Redesigning a minibinder, a substitution or two at a time

The target is an Immunity protein 63 domain-containing protein from Gammaproteobacteria.

Target sequence: MPMKSIEYIQKEVALIGEALCGESKPAYLFSVASSPTHSGAPHIEIAGDEYHFVVTERGSEFERRKTKDVDDILYWLVEGDVGDLARSCELKNRVEAQDSRRLWFQKELELLNAVNRGWAKRKEAEQKQVLNEHPFRDSI

Starting binder: GLDEVVDAAFDAFLRGDEAELERVLRRQSKSGRAAKEEILRFYEEEGMSNKAKADAKRYIRAIVAKLMAEQ

This is the structural model for those sequences.
């Protein structure tokens, strides 16, 4: 499959951000960087026939995921920002004595399902794996 | 500012230094102990994958921002 440009990926993620947030979108979300951020948020690089998803921490490389599939890099980028939205939503709507993941896991699936049903299913499988190892635990 | 507090909290989190994490957060708000517990639950529940660590820094930023707004 032909490689997409960094600009294509940035535009696709930005359009998704507008669809999910409209005028309420924080400027730092769905704004894909092409250079290190050191914030937990990734940047992207293209090298040969691979897309690279890169996370840095104050000058060091924390993680580098490589893929030839543009759907993978888009999923990784969008899922990360959706996670940030979902956690922020939970913080604003916190239910005391409830595992905070109950609300933000649900919100992640809601947001991803509005964008891409396949991505929502992919995230749901990832959440199930997390819960298998770390079940919900309600209490402060 | 925000970035400096976030970096300090994230560094303490990565080292597993619960006392330092609480100290950093309590400087921002009396809610800092509860905030520390939320961050430690995230770690226990999400595991130590590189993705989980990156997500933790983003979560810590959101929590610190909330604590600063409470001042």
């Amino acid at each position: 499959m032909p490689m997409k440009s960094i600009e294509y990926i940035q535009k696709e993620v930005a359009l998704i951000g507008e669809a999910l947030c409209g005028e309420s979108k924080p400027a730092y979300l769905f704004s894909v960087a092409s250079s290190p951020t050191h914030s937990g948020a990734p940047h992207i690089e293209i090298a040969g026939d691979e897309y690279h998803f890169v996370v840095t921490e104050r000058g060091s490389e924390f993680e580098r995921r490589k893929t030839k599939d543009v759907d993978d890099i888009l999923y990784w980028l969008v899922e990360g920002d959706v996670g940030d939205l979902a956690r922020s939503c939970e913080l604003k709507n916190r239910v005391e004595a409830q595992d905070s993941r109950r609300l933000w896991f649900q919100k992640e699936l809601e947001l991803l399902n509005a964008v891409n049903r396949g991505w929502a299913k992919r995230k749901e499988a990832e959440q199930k794996q997390v819960l298998n190892e770390h079940p919900f635990r309600d209490s402060i | 500012g925000l970035d400096e507090v976030v970096d300090a909290a994230f560094d303490a989190f990565l080292r597993g230094d619960e006392a330092e994490l609480e100290r950093v957060l309590r400087r921002q708000s009396k809610s800092g102990r509860a905030a520390k517990e939320e961050i430690l639950r995230f770690y226990e529940e999400e595991g130590m994958s590189n993705k989980a660590k990156a997500d933790a820094k983003r979560y810590i930023r959101a929590i610190v921002a909330k604590l600063m707004a409470e001042q």

Every structure here, and every gain, loss or tie in binding, is a computational estimate rather than a measurement.

The first mutant combines E45Q and I63L. Binder E45, in helix 3, forms a salt bridge with target R101 but sits near the negative D99, while I63, in helix 4, rests on target L91. Would this be a stronger or a weaker candidate?

Prediction: stronger, it seems. Q45 stays against target R101 and hydrogen bonds to it and to D99, and L63 still meets L91. A polar amide may suit this patch of mixed charge, though either substitution could be responsible. Both carry forward into the reference, the best design so far, on which each new mutant is built.

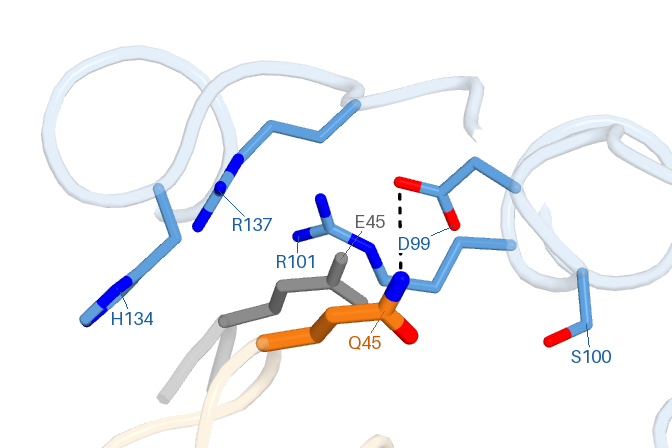
E45Q near target D99, R101 and H134, with the old side chain gray, the new one orange and target residues blue. Throughout, dashed lines are the polar contacts of just the one model drawn; some don't hold up in repeat predictions, and the text doesn't count them.

Binder D7, in helix 1, leans on target R58 near the acidic E57, and K66, in helix 4, has no steady partner. Would D7T with K66Y hurt the binder's grip?

Prediction: yes, badly. T7 loses touch with the target, Y66 settles against target S88 and K92, and binder K51 loses its salt bridge to target E79. Fitting in the tyrosine may shift the binder at a cost to other contacts.

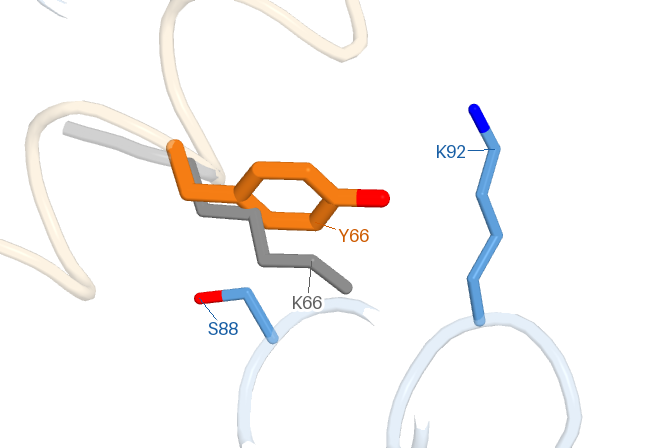
K66Y beside target S88 and K92, with the old binder laid onto the new pose.

D7V replaces that same aspartate, while Q45D changes the glutamine bonded to target D99 and R101. With both in the binder, would the complex be more or less stable?

Prediction: far less stable. No reliable bound structure emerges, so there are no contacts to tell us which substitution is at fault.

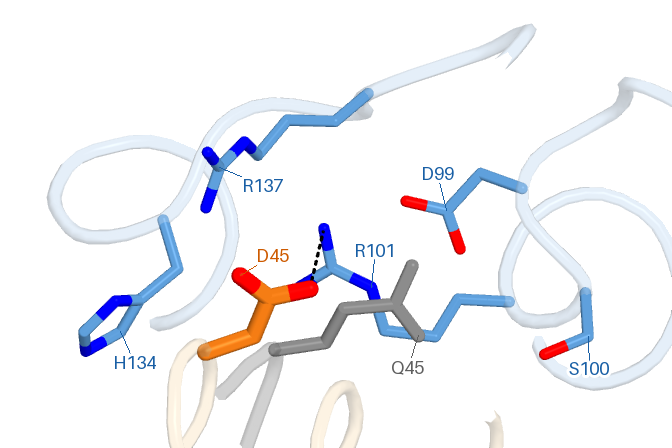
Q45D among target D99, R101, H134 and R137.

Binder F10, in helix 1, lies against target E57 and F62, and E38, in helix 3, pairs with target R94. Do F10W and E38K make a weaker binder?

Prediction: yes, weaker. W10 keeps both neighbors and hydrogen bonds to E57, while K38 touches R94 and bonds to target S100. The salt bridge is gone, however, and binder D7 leaves target R58. Either the reversed charge or the larger ring could outweigh the new bonds.

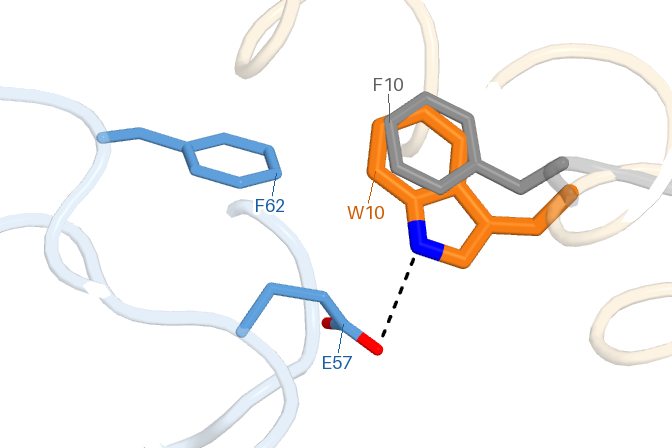
F10W beside target E57 and F62.

Binder G47, in a loop, just grazes target H134. Binder K57, in helix 4, forms a salt bridge with target E57, touches S39 and bonds to the H38 backbone. How does binding shift, if at all, with G47H and K57Y?

Prediction: sharply downward. The binder cannot be placed with confidence, so any reason is a guess, but tyrosine lacks lysine's charge and histidine lacks glycine's backbone freedom.

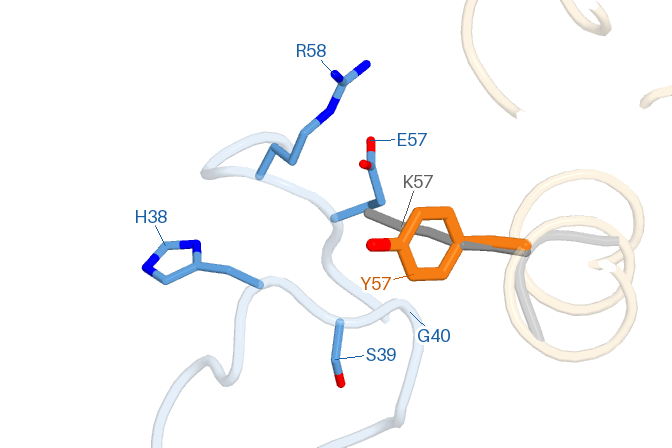
K57Y near target H38, S39 and E57.

K57N changes the same lysine facing target E57, and R61I replaces a helix 4 arginine with no lasting target contact. Does the pair make the association less stable?

Prediction: yes, much less stable. Again there is no trustworthy bound arrangement. Taking two positive charges from a helix that faces several target acids is a plausible cause.

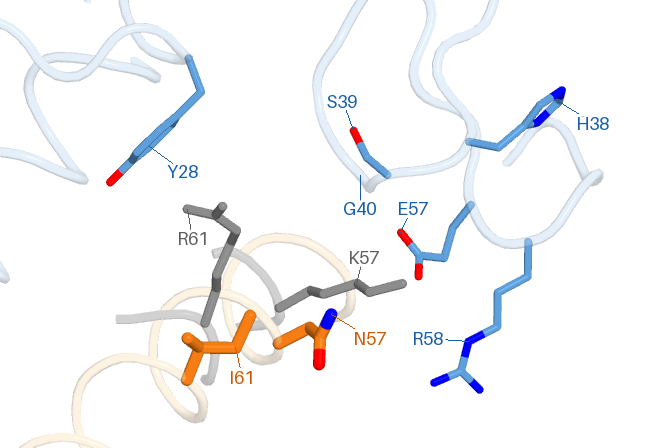
K57N and R61I with target Y28, H38, S39 and E57.

Binder Q45 bonds to target D99 and R101, and A54, in helix 4, sits against target G40. Would Q45A with A54R be a stronger or a weaker candidate?

Prediction: weaker, it seems. A45 still touches R101 but without the hydrogen bonds, and R54 reaches target F53 and V55. The lost bonds may be the cost, or arginine may be too bulky for this spot.

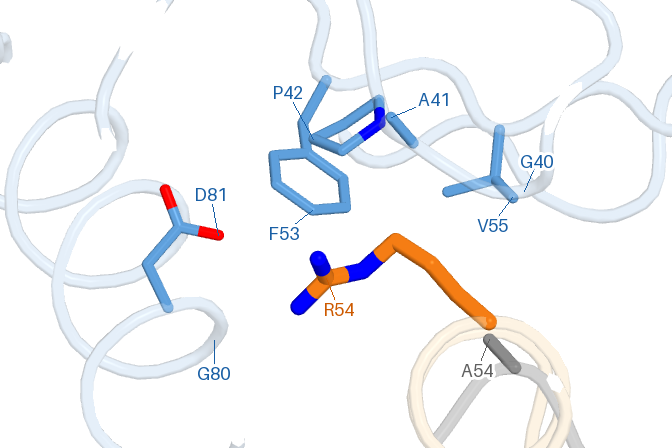
A54R among target G40, F53, V55 and D81.

A54T, on its own, puts a small hydroxyl-bearing side chain in place of the alanine against target G40. Would it hurt the binder's grip?

Prediction: no, it would improve it. T54 contacts target V55 and hydrogen bonds to E63, while binder L14 and Y59 gain contact with target F62 and W104, respectively. Threonine probably adds useful contacts without much bulk. This mutant becomes the reference.

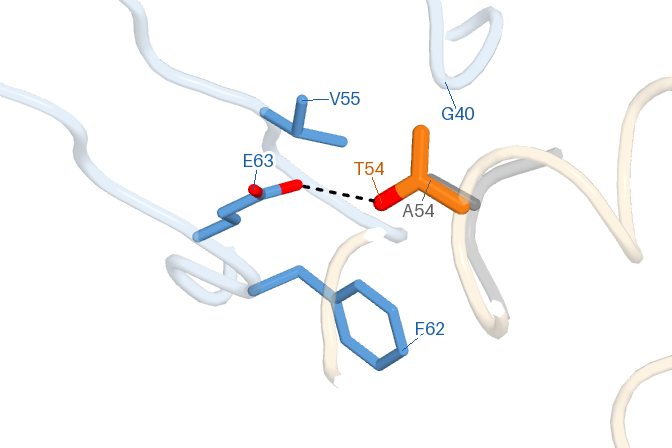
A54T near target G40, V55, F62 and E63.

The binder's loop glycine, G47, now has no steady contact with the target. If G47F went in, would the complex be more or less stable?

Prediction: far less stable. F47 finds no partner either, and binder Q45 parts from target R101, as T54 does from V55. Glycine can adopt backbone angles that other residues resist, so it may let this loop position helices 3 and 4.

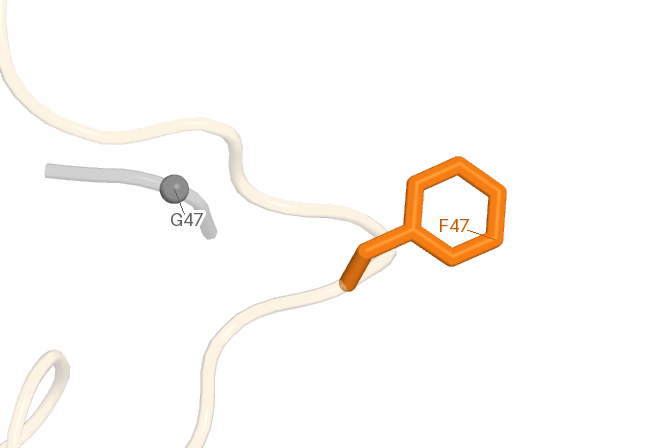
G47F, with the old binder laid onto the new pose and no target residue near enough to draw.

Binder Q45 now hydrogen bonds to target R101 and also touches H134. Does Q45D alone make a weaker binder?

Prediction: no, binding is about unchanged. D45 forms salt bridges with target R101 and R137 but lies near D99, so attraction and repulsion may offset each other. An acid is evidently tolerable here, which casts suspicion on D7V in the earlier pair, although the reference has since changed. Q45 stays.

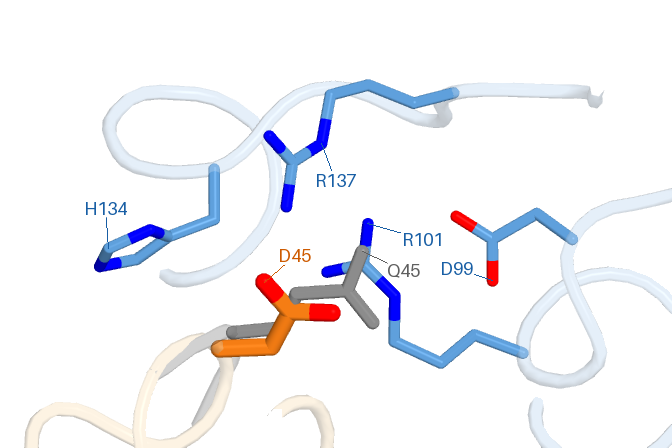
Q45D with target D99, R101, H134 and R137.

Binder F10 rests on target E57 and F62, while E46, in helix 3, only brushes target F105 and V130. Which way, if any, does binding move with F10W and E46L?

Prediction: downward. W10 keeps the same partners and L46 remains peripheral, but binder E44 and Q45 lose their hydrogen bonds to target H134 and R101. Both mutants containing W10 have fallen short, though neither tests it alone.

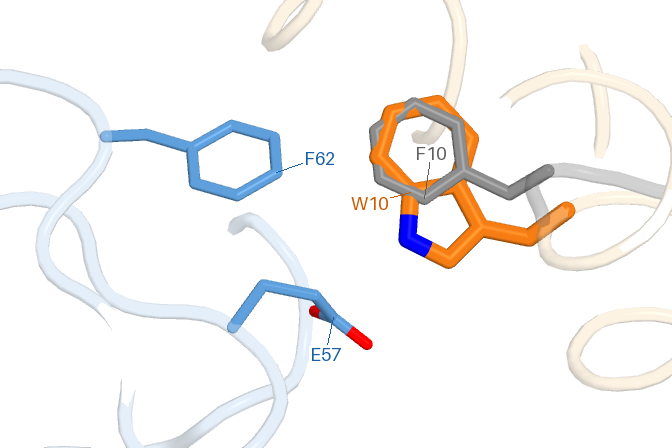
F10W with target E57 and F62.

Binder R58, in helix 4, forms salt bridges with target D81 and D84 and bonds to the G80 backbone. Does R58N make the association less stable?

Prediction: yes, less stable. N58 touches D84 and hydrogen bonds to it, but both salt bridges disappear. A short, neutral amide apparently cannot replace a long, positive side chain beside two acids.

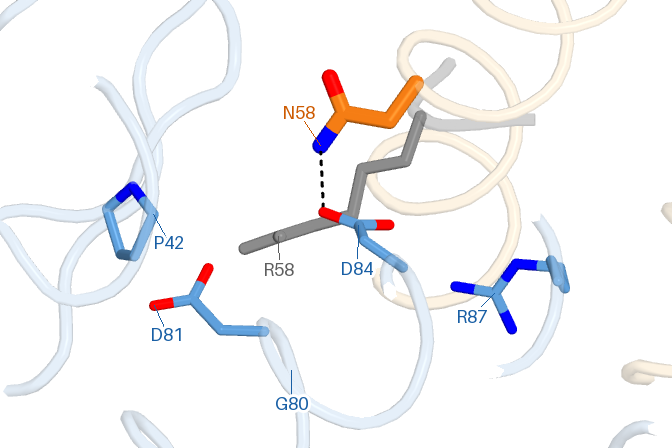
R58N near target G80, D81 and D84.

R58E reverses the charge facing target D81 and D84, and L63I restores the binder's original isoleucine against target L91. Is this a stronger or a weaker candidate?

Prediction: much weaker, it seems, with no dependable bound structure. Repulsion between glutamate and the two aspartates is the likeliest explanation, though L63I may contribute.

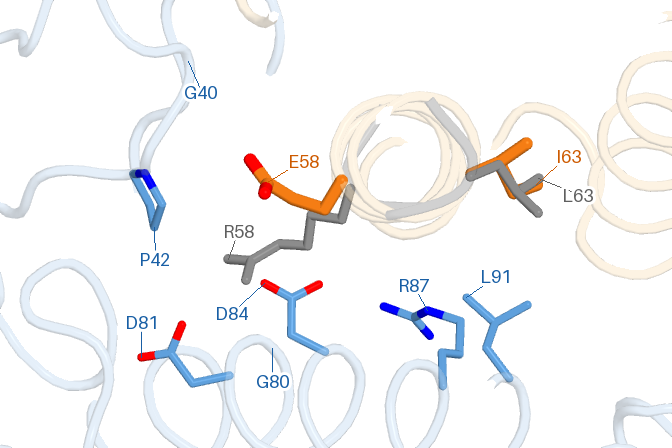
R58E and L63I near target D81, D84 and L91, with the mutant laid onto the earlier design's pose.

In helix 4, binder K53 lies against target F62, and Y59 against target R87 and W104. Would K53M with Y59T hurt the grip?

Prediction: yes, severely. The binder's placement is too uncertain to read contacts from. Threonine is probably too short to cover the surface that the tyrosine ring does, but its effect cannot be separated from that of K53M.

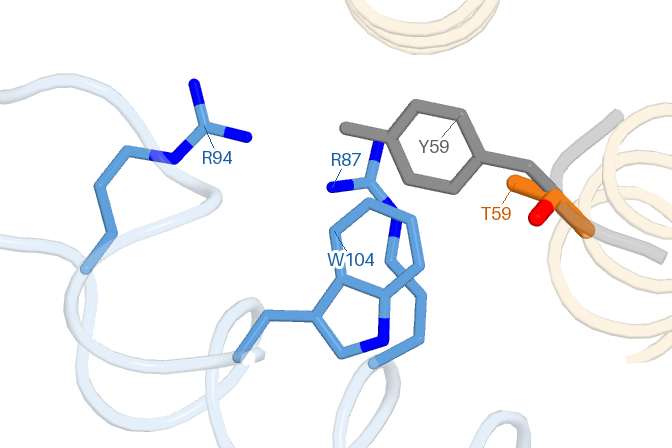
Y59T with target R87, R94 and W104.

Binder F42, in helix 3, also presses on target R87 and W104, and binder K57 pairs with target E57. With F42L and K57S, would the complex be more or less stable?

Prediction: far less stable. L42 keeps W104 but trades R87 for R101, which binder Q45 lets go. S57 makes a hydrogen bond in place of the salt bridge. Losing the ring, the charge or both could explain the drop.

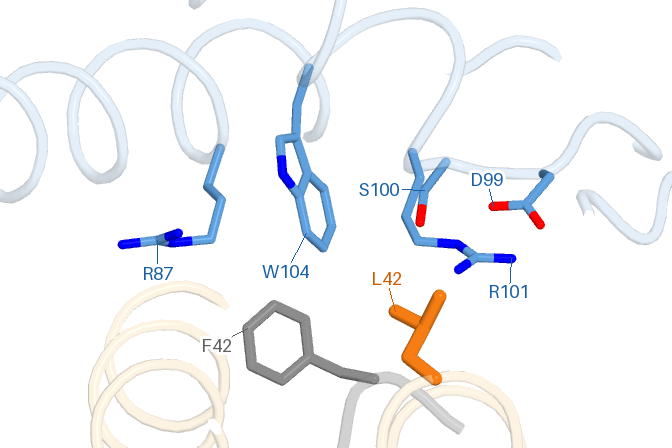
F42L among target R87, R101 and W104.

Binder E44, in helix 3, has a backbone hydrogen bond with target H134, and binder K57 has its salt bridge to target E57. Do E44Q and K57R make a weaker binder?

Prediction: yes, far weaker. R57 keeps the salt bridge and bonds to the target's S39 backbone, while Q44 loses contact and binder Q45 loses its bond to target R101. These modest changes do not readily explain so large a fall.

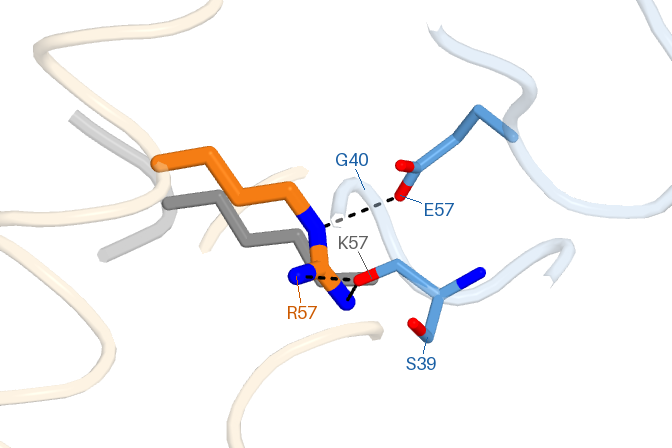
K57R beside target S39, G40 and E57.

Binder T54 touches target V55 and bonds to E63, while A62, further along helix 4, scarcely reaches target L91. How does binding shift, if at all, with T54S and A62L?

Prediction: upward. S54 only skims its neighbors, but L62 nestles against target R87 and S88. Leucine may fill space that alanine leaves empty, and serine may let the helix settle differently, though neither is tested alone. Both join the reference.

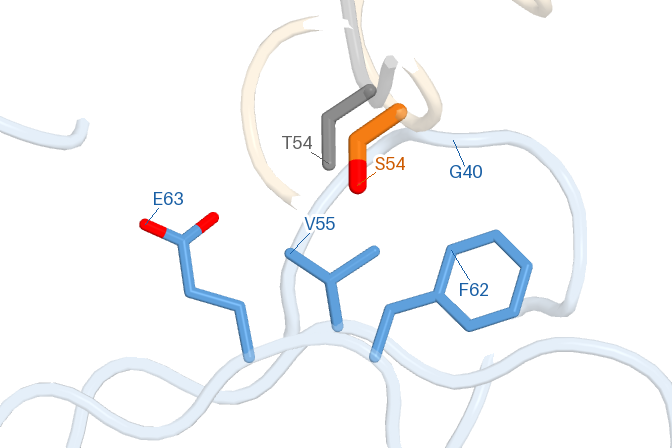
T54S near target G40, V55, F62 and E63.

Binder E44 and Q45 hydrogen bond to target H134 and R101, respectively. Do E44S and Q45Y make the association less stable?

Prediction: yes, much less stable. Neither new residue holds on to the target, and binder F42 slips off target R87. Tyrosine may be too large for this polar patch, and losing E44 may matter too.

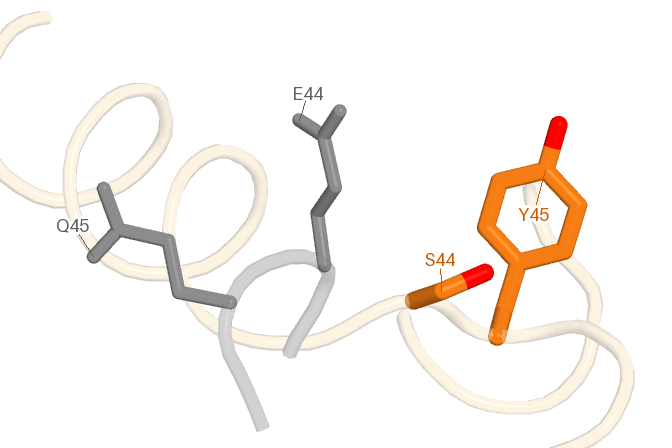
Q45Y and E44S, with the old binder laid onto the new pose and no target residue near enough to draw.

Binder E38 forms a salt bridge with target R94. Would E38D, one carbon shorter, be a stronger or a weaker candidate?

Prediction: neither, it seems equivalent. D38 keeps the salt bridge, suggesting that charge matters more than reach here. The reference retains E38.

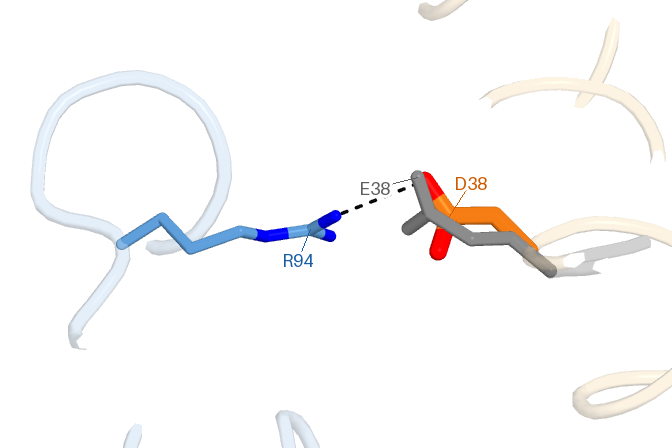
E38D beside target R94.

The best design overall is therefore the mutant that brings in T54S and A62L. It differs from the start by E45Q, A54S, A62L and I63L, and is predicted to bind far better, with a confidently modelled interface.

Final binder: GLDEVVDAAFDAFLRGDEAELERVLRRQSKSGRAAKEEILRFYEQEGMSNKAKSDAKRYIRLLVAKLMAEQ

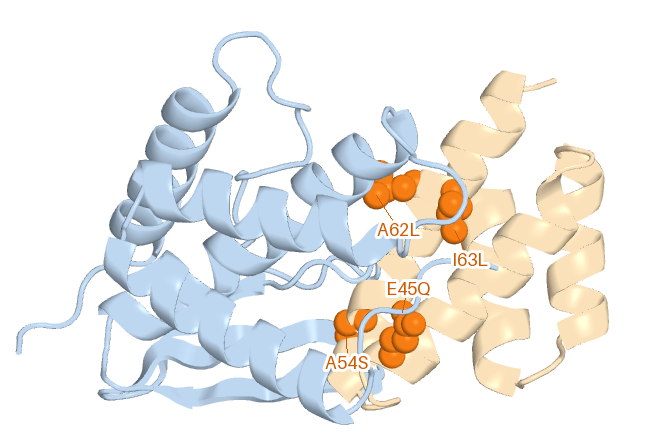
The final complex, with the target pale blue, the binder pale orange and side chains that differ from the start as orange spheres.

The predictions favor a binder that answers the target's charges: arginine at 58 for target D81 and D84, lysine at 57 for target E57, and either acid at 38 for target R94. Position 58 has the direct evidence of a single substitution. Every mutant replacing K57 fares far worse, even with arginine, but each carries a second change.

They also favor aromatic and greasy side chains around those charges: binder F10 against target F62, F42 and Y59 against target R87 and W104, and leucines at 62 and 63 along target R87, S88 and L91. Binder position 54 does best with a small serine or threonine, and 45 with glutamine or aspartate facing target R101.

The predictions argue for keeping the binder's loop glycine at 47 and the positive charge at 58. More tentatively, since the evidence comes from paired substitutions, they warn against replacing binder D7 or E44, and against extra bulk such as tryptophan at 10, tyrosine at 45 or arginine at 54.